Scientist: What is the starting design, and how does it sit?

Colleague: It is a nanobody against a response regulator transcription factor from Adlercreutzia, possibly just one domain of it. All structures and binding effects here are computed, not measured. Numbering runs sequentially along each chain.

Target: MKREAERLQLAKSGYADSQLADPEVPQEPDIEALCAKAARTYDLTRREEDVLRLLVEGRTAPQIAEELVVSLNTVKTHVRNLYRKLGINRRADLACCLGS

Starting nanobody: QVQLQESGGGLVQAGGSLRLSCAVSGISSSRNTMYWYRQAPGKQRELVAIINSYGDTKYADSAKGRFTISRDNTKNTVYLQMDNLKPEDTAVYYCNAKRGLNQYWGQGTQVTVSS

Structure prediction before any mutation:
């Protein structure tokens, strides 16, 4: 019973729970693998694959610009090209393309 | 599991230099964007430097021209070279990484610059 409360507290903090001492496969989605598969399927560049991953991870365009060390306009261009290759118009449609 | 451990802090006179290290385990420091932050007493934590998986770097205005972020891929270690240190650089310095839906922090290393 105490362990459930501790797991909930750790999940709220946003950090991985390394104290469980459970060697099981992580339960979180394998976003990196899904994005790598999409990159092969839709012929994404490495930059487009990175933008896809960061979008799925919930980053905003300014955060993506910071992380990739590019201008906001460059991020917008990458997003437009990414969406064209995926055949979607909106961020909400990303989940359909990646499945799970 | 992912662990970050900073080292290399200490007491140094103004104008001096220090090199901070961040030992990374559980993730690749070369395949993830790595960050240095700092937090002075009574102030908010602020970004100091970024190095991404392509090797591109970015610095806060207060650090430009004095600080250099780098990494050694064979050691999975990230560095912050700090030159021409000023009393205003006194803070706890933190290494940070993001992967998936998670964010990871080290425990920090204290840097104190005396006049």
């Amino acid at each position: 019973m105490k362990r459930e409360a501790e797991r909930l507290q750790l999940a709220k903090s946003g950090y991985a729970d390394s104290q469980l001492a459970d060697p099981e496969v992580p339960q979180e989605p394998d976003i990196e693998a899904l994005c790598a598969k999409a990159a092969r399927t839709y012929d994404l560049t490495r930059r487009e694959e990175d933008v896809l991953r960061l979008l799925v991870e919930g980053r905003t365009a300014p955060q993506i610009a910071e992380e990739l060390v590019v201008s906001l306009n460059t991020v917008k261009t990458h997003v437009r090209n990414l969406y064209r290759k995926l055949g979607i118009n909106r961020r909400a449609d990303l989940a359909c393309c990646l499945g799970s | 599991q992912v662990q970050l451990q900073e080292s290399g802090g200490g007491l140094v006179q103004a104008g001096g230099s220090l090199r901070l290290s961040c030992a990374v385990s559980g993730i690749s420091s070369s395949r993830n964007t790595m960050y240095w932050y700092r937090q002075a007493p009574g102030k908010q934590r602020e970004l100091v430097a970024i190095i991404n998986s392509y090797g591109d770097t970015k610095y806060a205005d207060s650090a430009k021209g004095r600080f250099t972020i780098s990494r050694d891929n064979t050691k999975n270690t990230v560095y912050l070279q700090m030159d021409n240190l000023k009393p205003e650089d006194t803070a706890v310095y933190y290494c940070n990484a993001k992967r998936g839906l998670n964010q990871y922090w080290g425990q920090g290393t204290q840097v104190t610059v005396s006049s």

CDR2 lies along the target's R46, R47, D50 and E66 through V69. CDR1 hydrogen-bonds to target E67, CDR3 reaches target I31, E57 and R59, and the binder's R31 and R99 both form salt bridges with target E32.

Scientist: Hypothetically, would I to F at position 50 make binding worse or better?

Colleague: Better, by prediction. In CDR2, the isoleucine rests on target E66, while the ring also covers E67 and V69. That broader coverage probably helps, although binder D56 loses its salt bridge with target R47. This design becomes the reference.

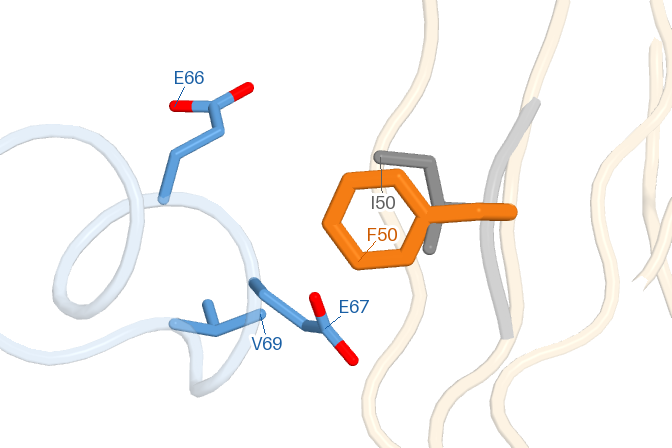
I to F at position 50 beside target E66, E67 and V69, with the old side chain gray and overlaid on the new pose, the new one orange and the target blue. Each close-up shows one of several predicted models, with close polar atoms joined by dashes; the text goes by what most predictions agree on, which may be fewer bonds.

Scientist: Is binding stronger or weaker with Y to W at position 54?

Colleague: Stronger, in the model. This CDR2 tyrosine lies against target R46, R47 and D50. Tryptophan keeps the R47 contact and a hydrogen bond to D50, and reaches V51, L68 and H78. The larger ring seems to fill a partly hydrophobic hollow. It is carried forward.

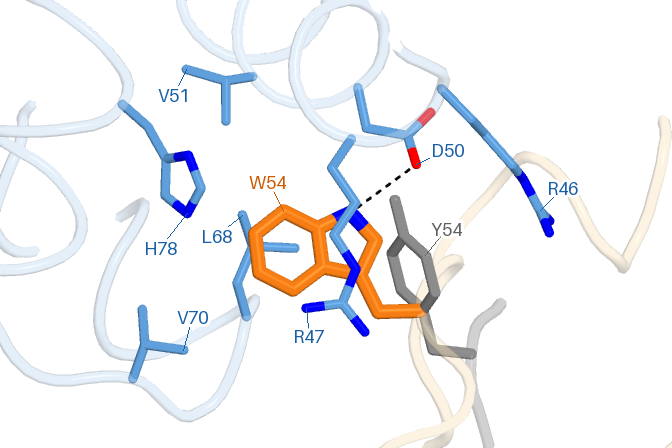
Y to W at position 54, with target R46, R47, D50, V51, L68, V70 and H78.

Scientist: Does G to H at position 100 improve binding?

Colleague: No, it is predicted to be roughly neutral. CDR3 trades a backbone hydrogen bond to target E57 for contact with target I31, while binder R99 gains a salt bridge to target E57 and loses one to D30. These changes may cancel. Glycine stays.

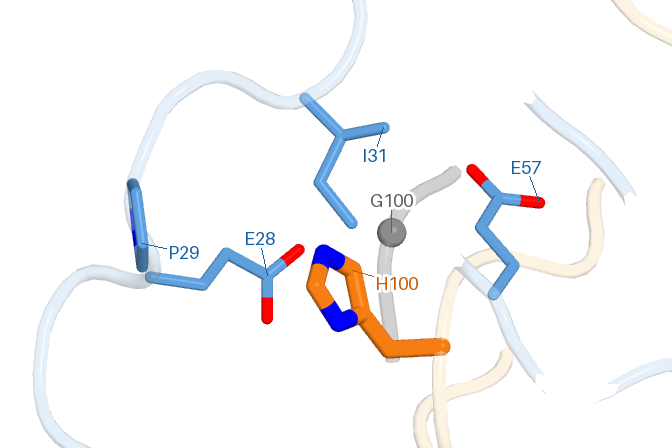
G to H at position 100, with target E28, P29, I31 and E57.

Scientist: Does F to D at position 50 retain, exceed or fall short of the reference's binding?

Colleague: It falls far short in the prediction, and no reliable pose emerges. The ring's packing against target E67 and V69 is gone, and a negative charge near target E66 and E67 is probably repelled. We keep phenylalanine.

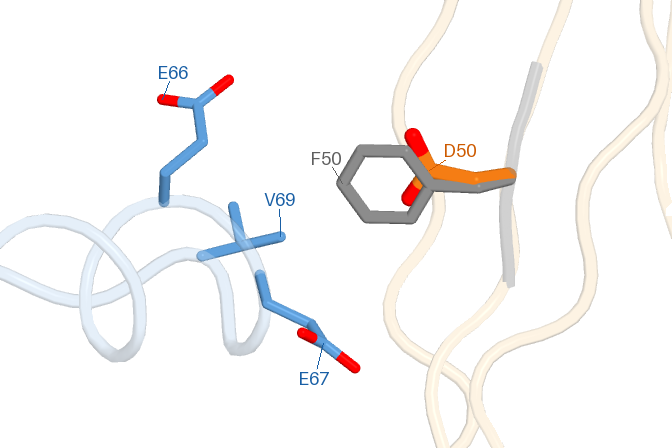
F to D at position 50, overlaid on the earlier pose, with target E66, E67 and V69.

Scientist: Would S to D at position 30, S to Y at 53 and D to N at 56 together be a step backward?

Colleague: No, a predicted step forward, with a shifted pose. Position 30 in CDR1 only grazes target R46 either way. In CDR2, S53 hydrogen-bonds to target D50, whereas Y53 lies against D50 and L68 and hydrogen-bonds to target R53. N56 keeps the contact with target V69 and adds a hydrogen bond to L68's backbone. No single mutation can take the credit, and all three enter the reference.

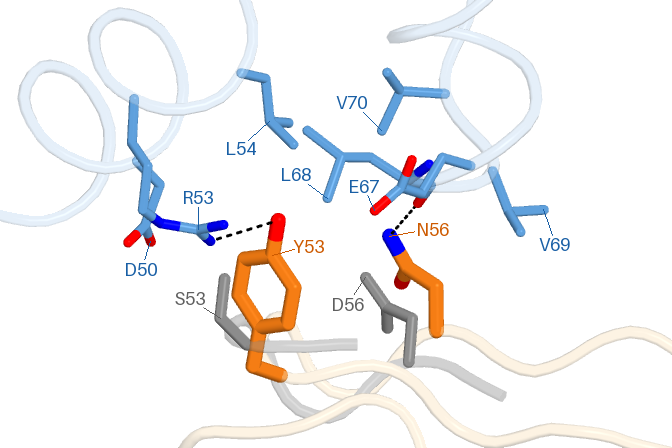
S to Y at position 53 and D to N at 56, with target D50, R53, L54 and E67 through V70.

Scientist: What affinity change is expected from R to H at position 31, F to Y at 50 and N to M at 52?

Colleague: A large decrease, with no dependable pose predicted. In the reference, binder R31 sits against target R46 despite their like charges, F50 touches target V69, and N52 hydrogen-bonds to the backbone of target E67 and L68. Methionine's side chain cannot replace those bonds, but the three effects are entangled. None is kept.

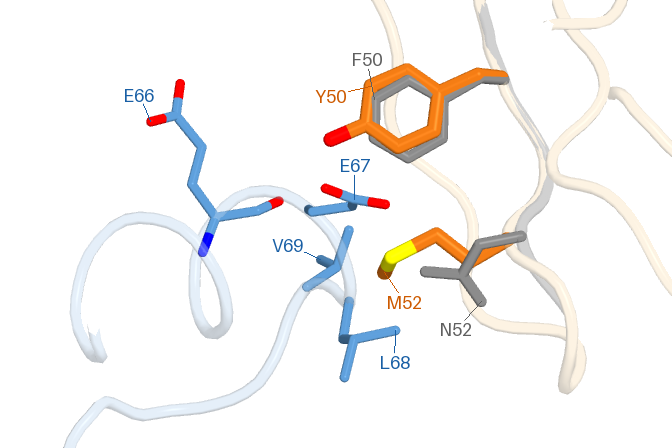
F to Y at position 50 and N to M at 52, overlaid on the earlier pose, with target E66 through V69.

Scientist: Would N to F at position 52, W to T at 54 and N to M at 56 make binding worse or better?

Colleague: Far worse, by prediction, and the placement is uncertain. The design gives up both asparagines that bond to the target's backbone, along with the ring in the hollow. Any of these losses could matter, so the reference stands.

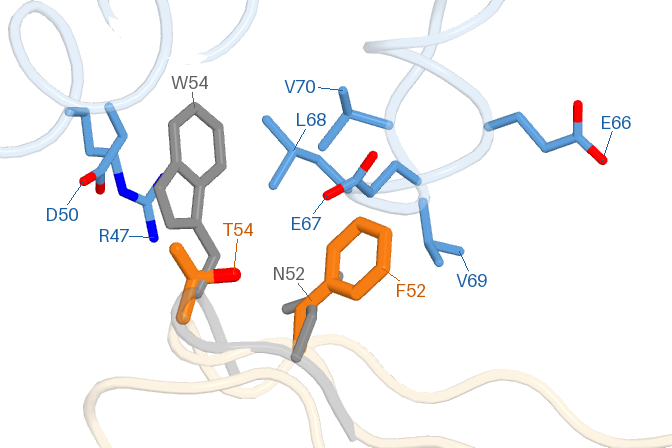
W to T at position 54 and N to F at 52, overlaid on the earlier pose, with target R47, D50 and E66 through V70.

Scientist: Stronger or weaker with T to V at position 33?

Colleague: Stronger, as modelled. This CDR1 threonine has no lasting target contact in the reference. Valine, similar in size but nonpolar, settles against target E67, and binder Y53 gains packing and a hydrogen bond there too. A methyl may fit better than an unpartnered hydroxyl. This is the new reference.

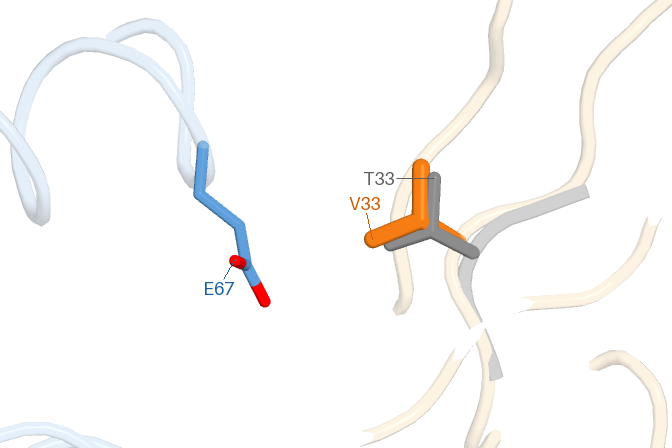
T to V at position 33, with target E67.

Scientist: Does W to Y at position 54 improve binding?

Colleague: No, it makes predicted binding much worse. Tyrosine still hydrogen-bonds to target D50 but lies against R46 and R47, giving up V51, L68, V70 and H78. The pose shifts, and binder N56 loses its backbone bond. This reversal suggests that filling the hollow matters beyond the hydrogen bond alone. Tryptophan stays.

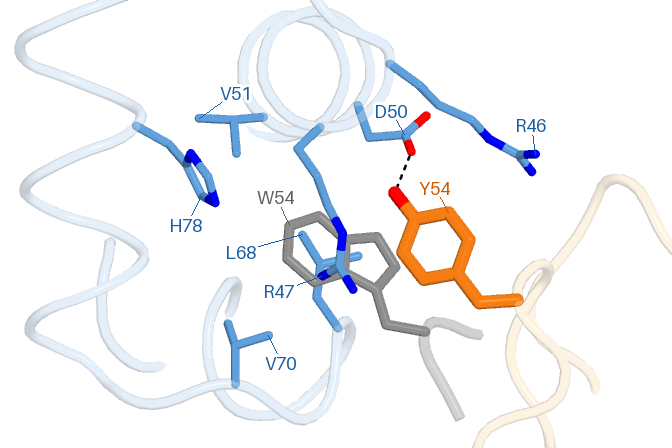
W to Y at position 54, with target R46, R47, D50, V51, L68, V70 and H78.

Scientist: Does T to I at position 57 retain, exceed or fall short of the reference's binding?

Colleague: It retains it, according to the model. Either side chain at this CDR2 position only brushes target V69, so extra hydrophobicity probably has little to work with. Threonine remains.

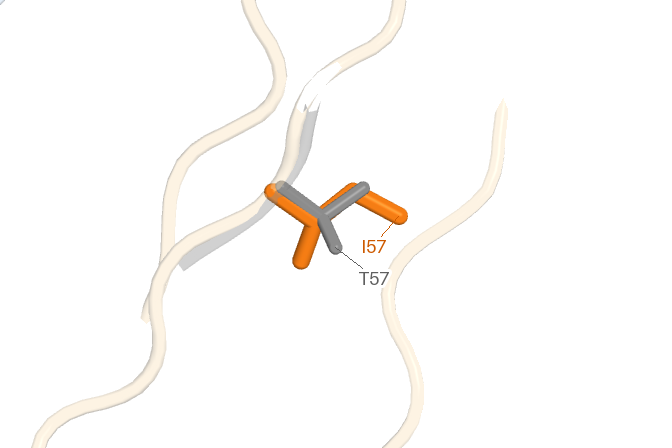
T to I at position 57, with no target residue near enough to draw.

Scientist: Would F to Y at position 50, on its own, be a step backward?

Colleague: Yes, predicted binding worsens sharply, and no trustworthy pose is found. The only addition is a hydroxyl on the ring that meets target V69. It may crowd the site or be buried without a partner, but no contacts are available to confirm that. Phenylalanine stays.

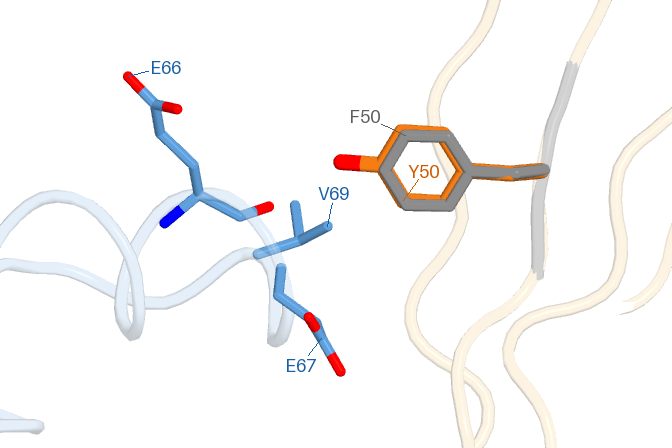
F to Y at position 50, overlaid on the earlier pose, with target E66, E67 and V69.

Scientist: What affinity change is expected for R to E at position 99?

Colleague: A large predicted decrease. This CDR3 arginine forms a salt bridge with target E32 and lies against target R53, despite the like charges of R53 and nearby R46. Glutamate holds no stable contact, plausibly because it cannot pair with E32. We keep arginine.

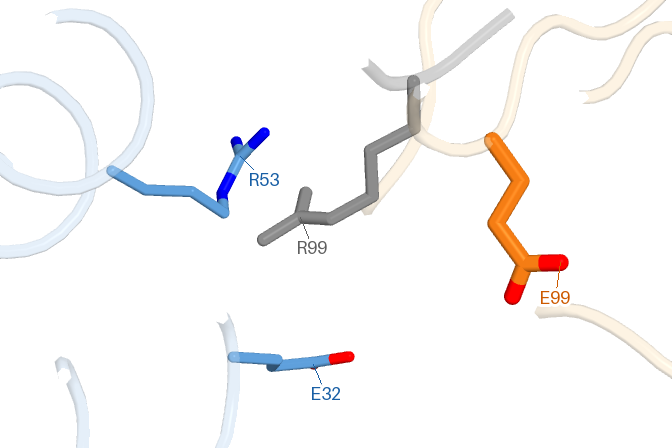
R to E at position 99, with target E32 and R53.

Scientist: Would N to R at position 52, N to V at 56 and R to I at 99 make binding worse or better?

Colleague: Much worse, the model says, without a convincing pose. The amides that bond to the backbone of target E67 and L68 disappear together with the charge that pairs with target E32. Their shares cannot be separated, and the reference is unchanged.

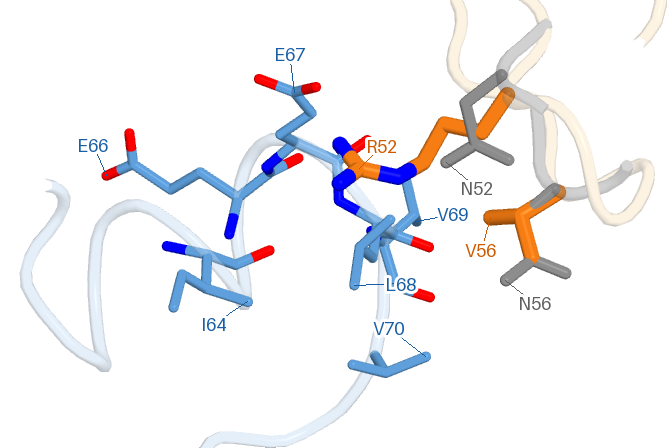
N to R at position 52 and N to V at 56, overlaid on the earlier pose, with target I64 and E66 through V70.

Scientist: Stronger or weaker with N to L at position 52, Y to G at 53 and N to Q at 56?

Colleague: Far weaker in the prediction, with no settled pose. Leucine's side chain cannot hydrogen-bond, glycine removes the ring spanning target D50, E67 and L68, and glutamine's longer reach may misplace its amide. Any could contribute, and none is adopted.

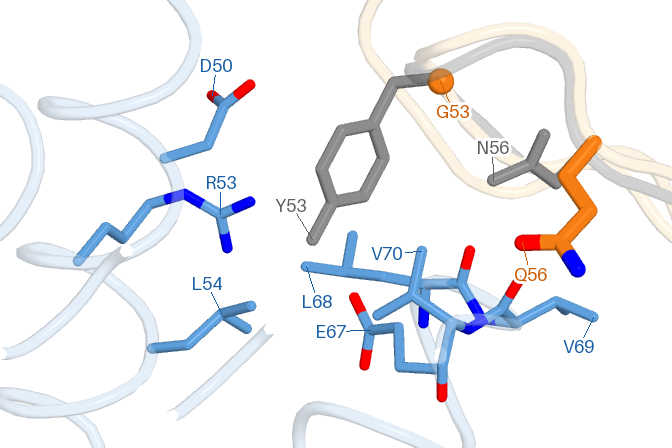
Y to G at position 53 and N to Q at 56, overlaid on the earlier pose, with target D50, R53, L54 and E67 through V70.

Scientist: Do F to L at position 50, Y to P at 53 and G to L at 100 improve binding?

Colleague: No, they make predicted binding worse. Binder L50 only skims target E67 and V69, and P53 keeps the contact with target D50 but neither of tyrosine's hydrogen bonds. L100 gains packing on target I31 and E57, but the pose shifts and binder R99 loses its salt bridge. The losses seem to outweigh the gains, so the reference holds.

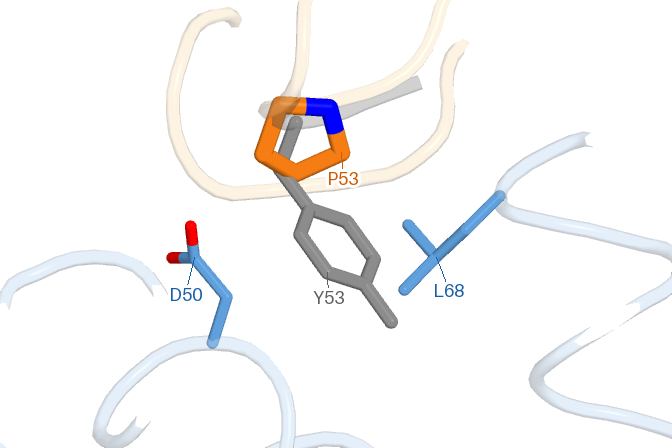
Y to P at position 53, the old binder overlaid on the new pose, with target D50 and L68.

Scientist: Does R to F at position 99 retain, exceed or fall short of the reference's binding?

Colleague: It falls far short, as computed. The ring finds no lasting contact where arginine meets target E32 and R53. As with glutamate, the missing positive charge is a likely cause. Arginine stays.

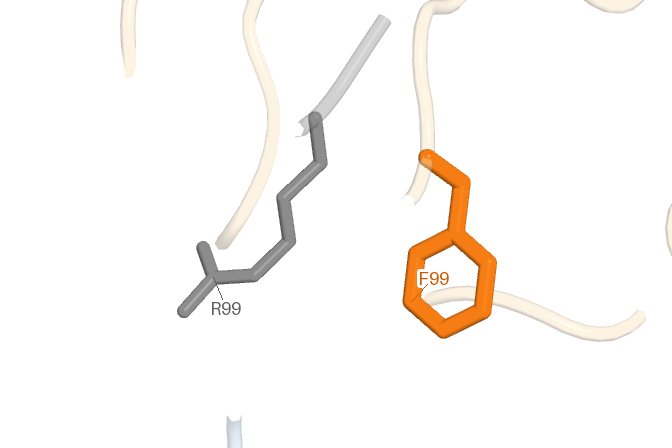
R to F at position 99, the old binder overlaid on the new pose, with no target residue near enough to draw.

Scientist: Which design comes out best overall?

Colleague: The one carrying S to D at position 30, T to V at 33, I to F at 50, S to Y at 53, Y to W at 54 and D to N at 56. It is predicted to bind far better than the start, with a confidently modelled interface.

Final nanobody: QVQLQESGGGLVQAGGSLRLSCAVSGISSDRNVMYWYRQAPGKQRELVAFINYWGNTKYADSAKGRFTISRDNTKNTVYLQMDNLKPEDTAVYYCNAKRGLNQYWGQGTQVTVSS

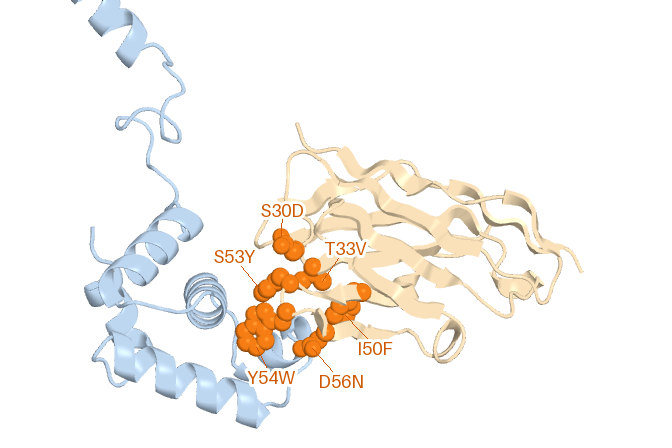
The final complex, with the target pale blue, the binder pale orange and side chains differing from the start as orange spheres.

Scientist: So what does this target want from a binder?

Colleague: The predictions favor an interface carried mainly by CDR2. That means tryptophan at 54, filling the hollow around target V51, L68, V70 and H78, and phenylalanine at 50 against target V69. They also favor valine at 33 against target E67 and arginine at 99 paired with target E32.

The asparagines at 52 and 56 bond to the target's backbone, and tyrosine at 53 combines packing with hydrogen bonds. These look worth keeping, though they change only in groups, so their individual value is uncertain.

The predictions argue against aspartate or tyrosine at 50, a smaller side chain at 54, and losing the positive charge at 99. Isoleucine at 57 and histidine at 100 offer no expected gain.